# Editing a minibinder against bacterial arsenate reductase

A cysteine sits in a loop at this site on bacterial arsenate reductase, with several arginines nearby. A second stretch of the target presents a proline among charged side chains, and an 89-residue helical minibinder spans the two. None of these binders has been made or tested; all structures and binding effects are predictions.

Target sequence: MTAEPVIIWHNPRCSKSRGALKILEERGVPHEVRLYLENPPSVAEIEDVMAKLGITDPRQMMRKKEPEYRELGLQDADRAQLIRAMAEHPRLIERPILIREDRAIIARPPELAEDFLAA

Starting binder: DEELFRQLVVFRDMMEEFMYHGRLTRRALRRELREFRRAVRSVRGLSRRERRMYFRKARKLERAFRRALRRGSADEADYDAVLDIINED

In silico complex, binder last:
């Protein structure tokens, strides 16, 4: 049995995203980097990540300060509309997200990556 | 005001461009600030309080951009500061 790689939804311009990646590198953890702003997740991928995060409200993984949140009327949007908005506007997705097997976390602060790896 | 909000988003786009591609000049910043201030003065239906709020946002944006220009670069903190200014009441 081999450990599954950790997938990190990564933004290189975000210090917390870089911090989480550094923890994976320093610990020698097999990992794959998803540059989600260049390669956006699908609706199906976002739903899968929500289940692994243990959340039912998509707003829990969203950057609500982005102007698109207001411009698209997401304050009043339903679940399906929010998920679609993240797929179409990936800047709305909070980062970093660490994913392995059936679990995920938003590593803010980056030190949460330590706890994620220990579980 | 939706029209002024859309004009504020131009500043988010400018900071993003600076952050990812390093493209921003003092001239471009001055032009956008001048255009925004002109719009604030001419939009009908704004209360005195609303007009003061938008002028305050312009001053804060100018300061945020000047800090990044002095460094010659921008990062997530600069981007988030612009978002905070846009969203202030």
């Amino acid at each position: 049995m081999t450990a599954e790689p950790v997938i990190i939804w990564h933004n290189p311009r975000c210090s917390k995203s870089r911090g989480a990646l550094k923890i994976l590198e320093e610990r020698g953890v097999p990992h794959e980097v998803r540059l989600y702003l260049e390669n956006p997740p699908s609706v199906a991928e976002i739903e899968d990540v929500m289940a692994k995060l243990g959340i039912t409200d998509p707003r829990q993984m969203m950057r609500k300060k982005e102007p698109e949140y207001r411009e698209l009327g997401l304050q009043d949007a339903d679940r399906a509309q929010l998920i679609r908005a993240m797929a179409e506007h990936p800047r709305l997705i909070e980062r970093p997200i660490l994913i392995r097997e059936d679990r995920a976390i938003i590593a803010r602060p980056p030190e949460l990556a330590e706890d994620f790896l220990a579980a | 005001d939706e029209e002024l909000f859309r004009q504020l988003v131009v500043f988010r786009d400018m900071m993003e461009e600076f952050m990812y591609h390093g493209r921003l000049t003092r001239r471009a910043l001055r032009r956008e600030l001048r255009e925004f201030r002109r719009a604030v003065r001419s939009v009908r239906g704004l209360s005195r309080r609303e007009r003061r709020m938008y002028f305050r946002k312009a001053r804060k944006l100018e300061r945020a951009f000047r800090r990044a220009l002095r460094r010659g670069s921008a990062d997530e903190a600069d981007y988030d500061a612009v978002l905070d200014i846009i969203n202030e009441d």

The binder's helix 1 lies against the target's P67 and R13, while helix 4 runs from target C14 to K65. Each variant is compared with the parent sequence, the best design so far.

## E to N at position 76, Y to K at position 79

These edits are expected to hurt badly, and the parent sequence stays. In helix 4, E76 pairs with target R95 and R108, while Y79 hydrogen-bonds to target E66 and R91. The variant cannot be placed reliably. Removing an acid and adding a base may be costly among so many arginines.

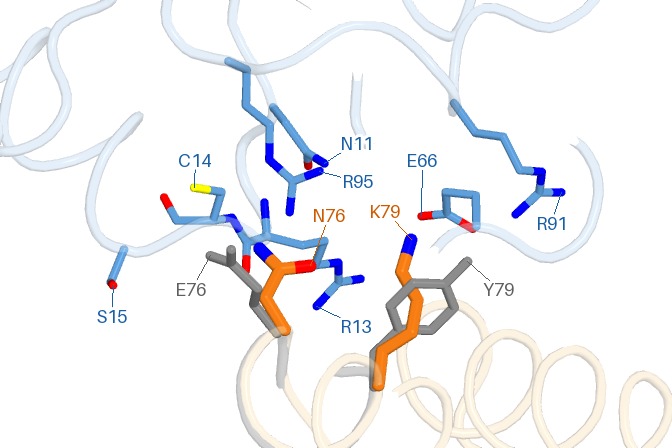
Binder edits E to N at 76 and Y to K at 79, overlaid on the parent's pose near target C14, E66, R91 and R95, with old side chains gray, new ones orange and target residues blue. The close-ups each come from a single predicted structure, whose polar contacts are dashed; the description keeps to bonds found in a majority of the models.

## R to L at position 41, V to D at position 43

Predicted affinity is essentially unchanged, so neither edit is kept. These positions, in helix 2 and the following loop, make no lasting contact with the target before or after.

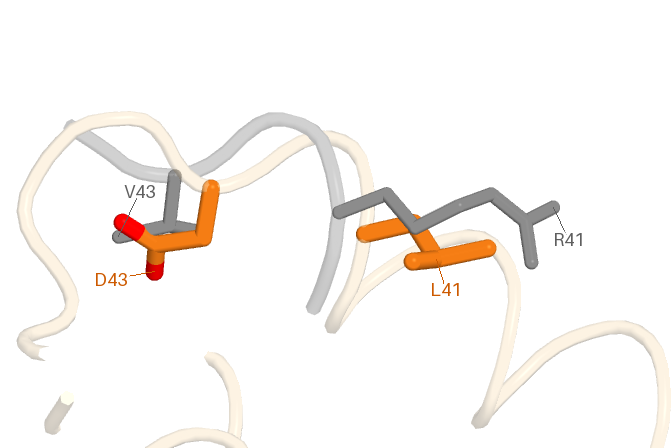
Binder edits R to L at 41 and V to D at 43, with no target residue close enough to draw.

## E to Q at position 16, E to S at position 76

Predicted affinity is higher, and this variant becomes the parent sequence. In helix 1, Q16 trades a salt bridge to target R91 for a hydrogen bond. S76 gives up its predecessor's salt bridges but still rests on target C14 and gains a backbone hydrogen bond with R13. Elsewhere, binder N87 packs against target K65, and binder Y20 loses its bond to R13. A small shift in fit may outweigh the lost charges.

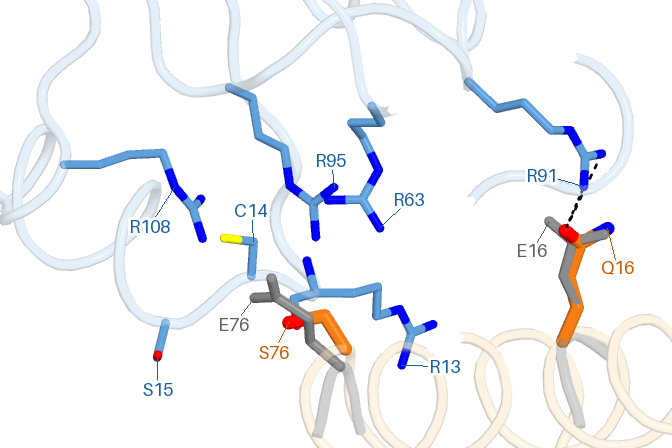
Binder edits E to Q at 16 and E to S at 76, near target R13, C14, R91 and R95.

## S to E at position 76, N to H at position 87

This pair is expected to help, and both edits carry forward. The restored E76 keeps the backbone bond with target R13, hydrogen-bonds to N11 and regains the R95 salt bridge. Glutamate seems to have the reach and charge to link these residues. H87 holds target K65 much as asparagine does. The gain comes despite binder Q16 losing target R91 and binder F5 losing target E71.

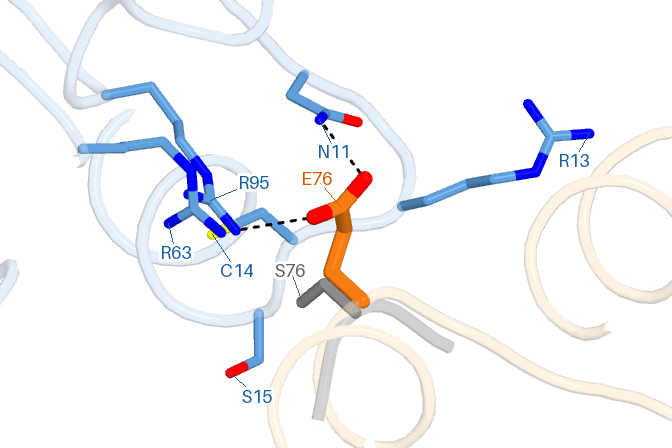
Binder edit S to E at 76, near target N11, R13, C14 and R95.

## Y to H at position 79, L to M at position 83

Predicted affinity falls sharply, and the edits are dropped. In the parent sequence, Y79 hydrogen-bonds to target E66 while L83, one turn along, lies against K65 and E66. The variant's binding geometry is uncertain, but a shorter ring and a more flexible chain could both loosen this patch.

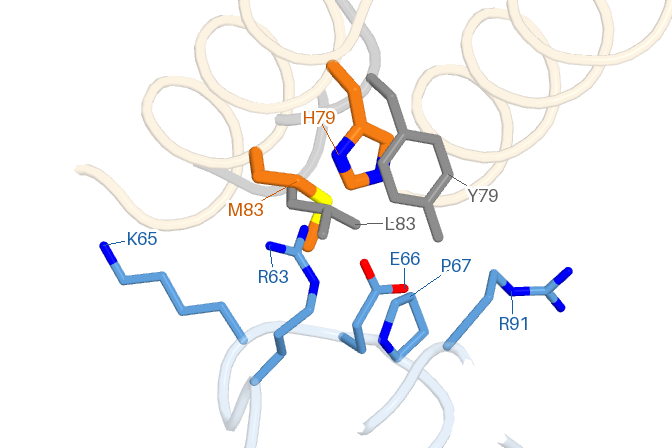
Binder edits Y to H at 79 and L to M at 83, near target K65, E66 and R91.

## E to D at position 2, V to H at position 9

The variant is expected to hurt binding and is set aside. D2 retains the salt bridge to target R70, and H9 still touches P67, but binder F5 loses its contact with that proline. The larger, more polar histidine may crowd its neighbor in helix 1.

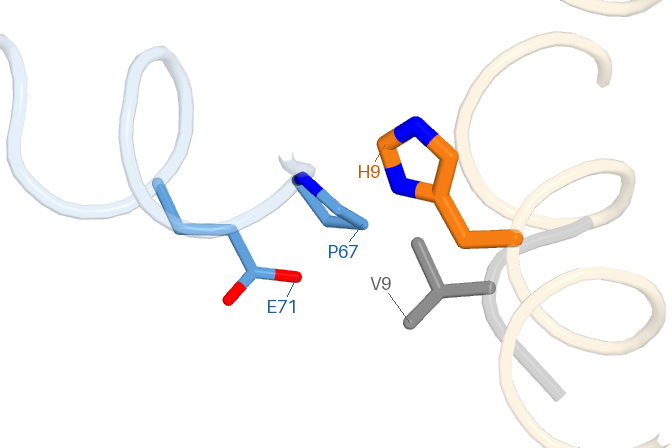
Binder edit V to H at 9, near target P67 and E71.

## F to W at position 5, E to R at position 32

Predicted affinity rises, giving a new parent sequence. W5 lies against target P67 and R70, as phenylalanine does, and its broader ring may cover them better. R32, in helix 2, makes no stable target contact, although an indirect contribution remains possible.

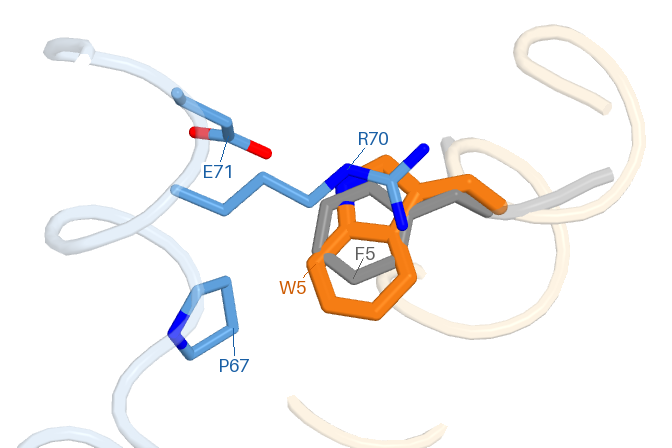
Binder edit F to W at 5, near target P67, R70 and E71.

## W to Q at position 5, E to Y at position 76

Much lower predicted affinity leaves the parent sequence in place, and no dependable arrangement emerges for the variant. Glutamine removes the ring covering target P67 and R70. Tyrosine puts neutral bulk where E76 fits against target N11, R13 and C14 and now pairs with both R91 and R95. Either could be responsible.

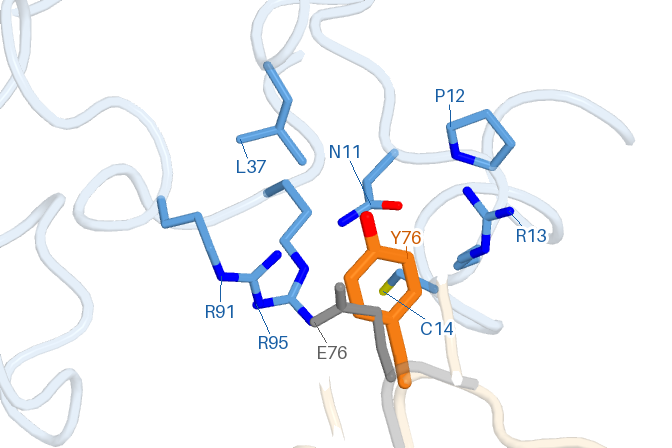
Binder edit E to Y at 76, overlaid on the parent's pose near target N11, R13, C14 and R95.

## V to I at position 9, Y to H at position 79

Together these edits are expected to hurt greatly, and both are discarded. I9 preserves contact with target P67. H79 keeps a hydrogen bond to target R91 but loses tyrosine's bond to E66 and its packing against both. Binder R12 also ends up near the like-charged R91. Histidine is probably too short to span E66 and R91, consistent with the earlier H79 variant.

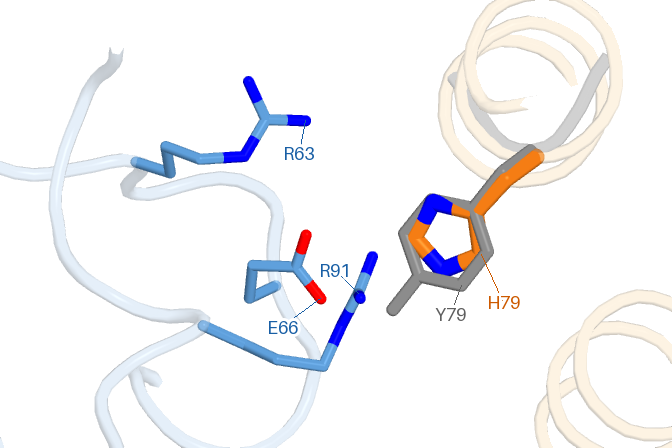
Binder edit Y to H at 79, near target R63, E66 and R91.

## E to D at position 2, M to L at position 19

Predicted affinity is lower, so the parent sequence stands. D2 still pairs with target R70, and L19 in helix 1 keeps the packing against R13 while adding a backbone hydrogen bond. These contacts do not explain the decline, though both D2 variants fare worse than their parents.

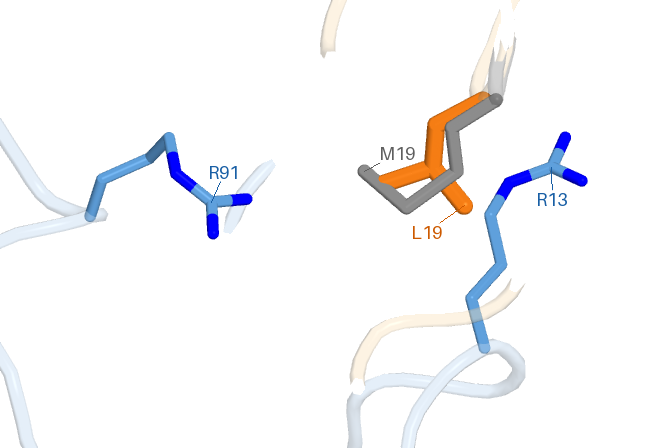
Binder edit M to L at 19, near target R13 and R91.

## D to S at position 1, R to M at position 12

Here predicted affinity drops steeply, and neither edit survives. Position 1 has no persistent target contact in either form. In helix 1, M12 still lies against target P67 but cannot make arginine's salt bridges to E66 and E68. That lost charge pairing is the likely cause.

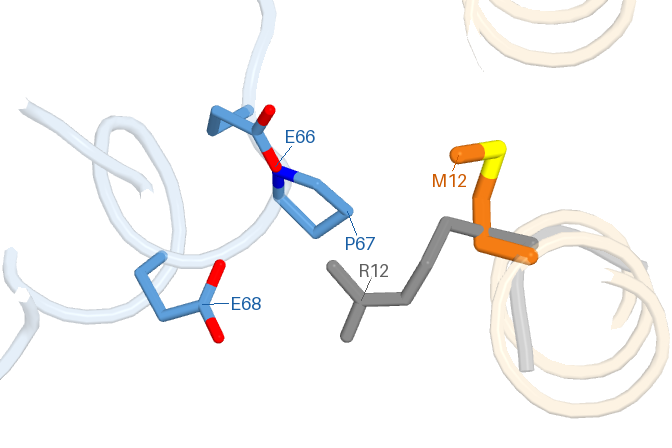
Binder edit R to M at 12, near target E66, P67 and E68.

## D to G at position 1, L to V at position 83

This combination is expected to hurt and is not kept. G1 stays clear of the target. L83 covers target K65, E66 and P67, whereas V83 reaches only K65. Valine is probably too short, and it is also less favorable in a helix.

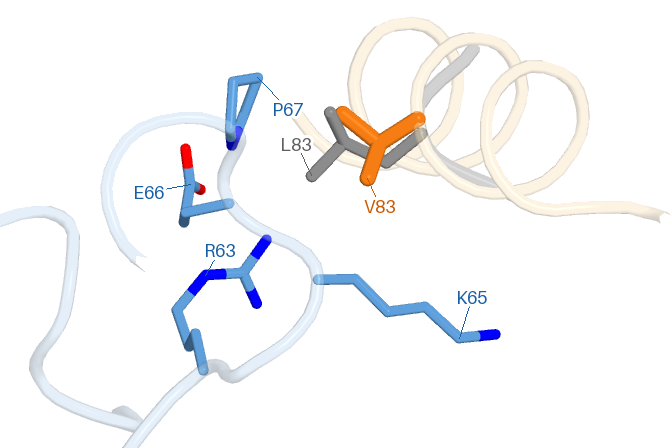
Binder edit L to V at 83, near target K65, E66 and P67.

## E to K at position 2, D to H at position 80

Predicted affinity is far lower, and the parent sequence remains. E2 pairs with target R70, and D80 in helix 4 with target R63 and R95. The variant has no trustworthy placement, plausibly because both acids are gone and a lysine now occupies the position facing R70.

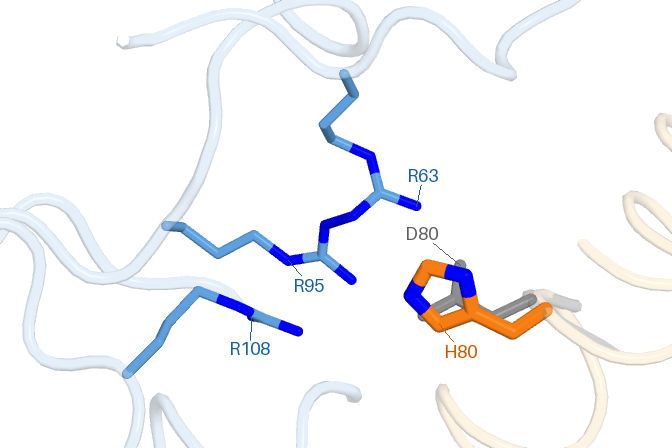
Binder edit D to H at 80, near target R63, R95 and R108.

## V to I at position 9, L to Y at position 83

A large loss in predicted affinity rules out this pair. V9 and L83 both meet target P67, from different helices, and enlarging them leaves the docking unresolved. The space around the proline may be too tight, particularly for tyrosine.

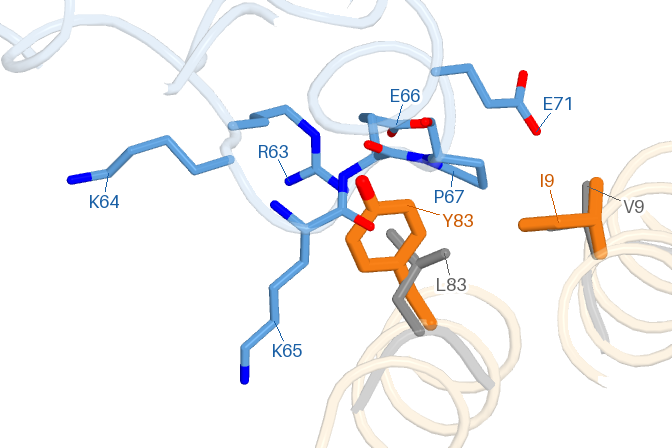
Binder edits V to I at 9 and L to Y at 83, overlaid on the parent's pose near target K65, E66 and P67.

## V to Y at position 9, D to N at position 75

These edits are expected to hurt severely and are left behind. Tyrosine may be too bulky for valine's place against target P67. Asparagine removes a charge from a binder loop that only grazes target R13 and R18. With the variant's position in doubt, both explanations are tentative.

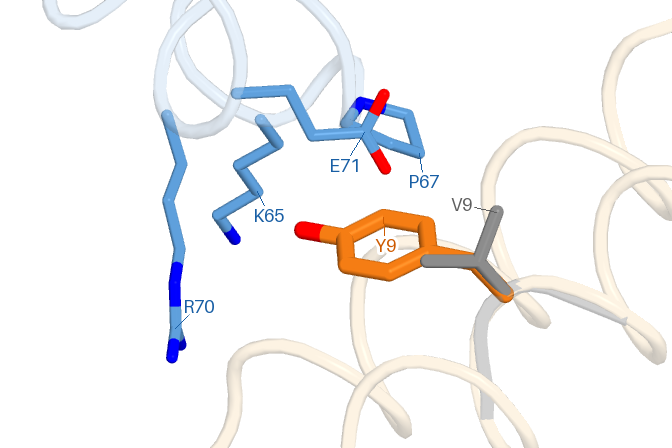
Binder edit V to Y at 9, overlaid on the parent's pose near target P67, R70 and E71.

## M to K at position 19, A to D at position 77

Predicted affinity is much lower, and the parent sequence is retained. K19 keeps contact with target R13 and adds a backbone bond, but places positive charge beside it. D77 in helix 4 merely brushes target S15. Binder Y20 and E76 lose their bonds to target R91, and E76 also loses its bond to N11. New contacts, including binder Q16 with R91, apparently do not compensate.

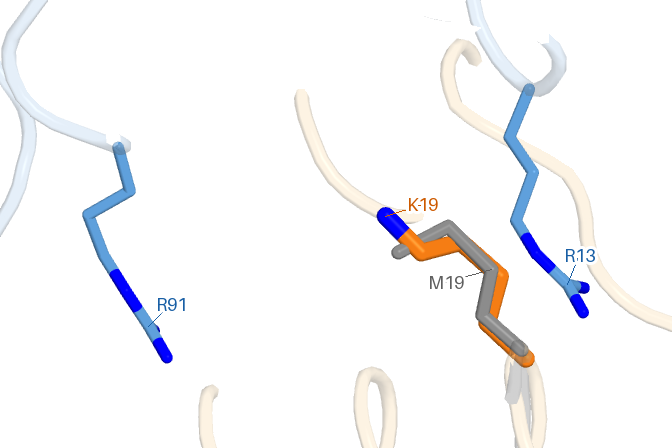
Binder edit M to K at 19, near target R13 and R91.

## The resulting design

The best design has far higher predicted affinity than the start, with a confidently modelled interface. It carries F to W at position 5, E to Q at position 16, E to R at position 32 and N to H at position 87. Position 76 is back to glutamate.

Final binder: DEELWRQLVVFRDMMQEFMYHGRLTRRALRRRLREFRRAVRSVRGLSRRERRMYFRKARKLERAFRRALRRGSADEADYDAVLDIIHED

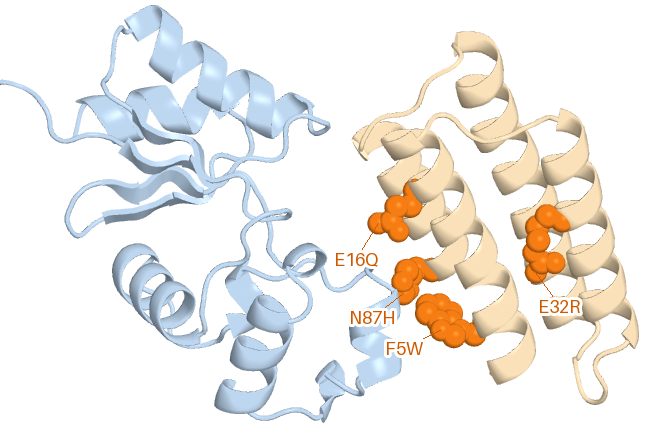
The final complex, with the target pale blue, the binder pale orange and side chains that differ from the start as orange spheres.

## What this target wants from a binder

The predictions favor acids facing the target's basic residues: binder E76 against R91 and R95, D80 against R63 and R95, D84 against K65, and E2 against R70. Serine also serves at position 76, so fit beside target C14 seems to matter alongside charge. Binder R12 supplies the opposite charge for target E66 and E68, and Y79 links target E66 and R91.

Around target P67, the favored arrangement is a broad aromatic ring at binder position 5, a compact valine at 9 and leucine at 83. Binder M19 and Y20 cover target R13, while H87 holds the backbone of target K65.

Because the edits come in pairs, individual effects remain inferences. The predictions argue against shortening binder positions 2, 79 or 83, adding bulk at 9, 76 or 83, removing the charge at 12 or 80, and placing lysine beside the target's arginines.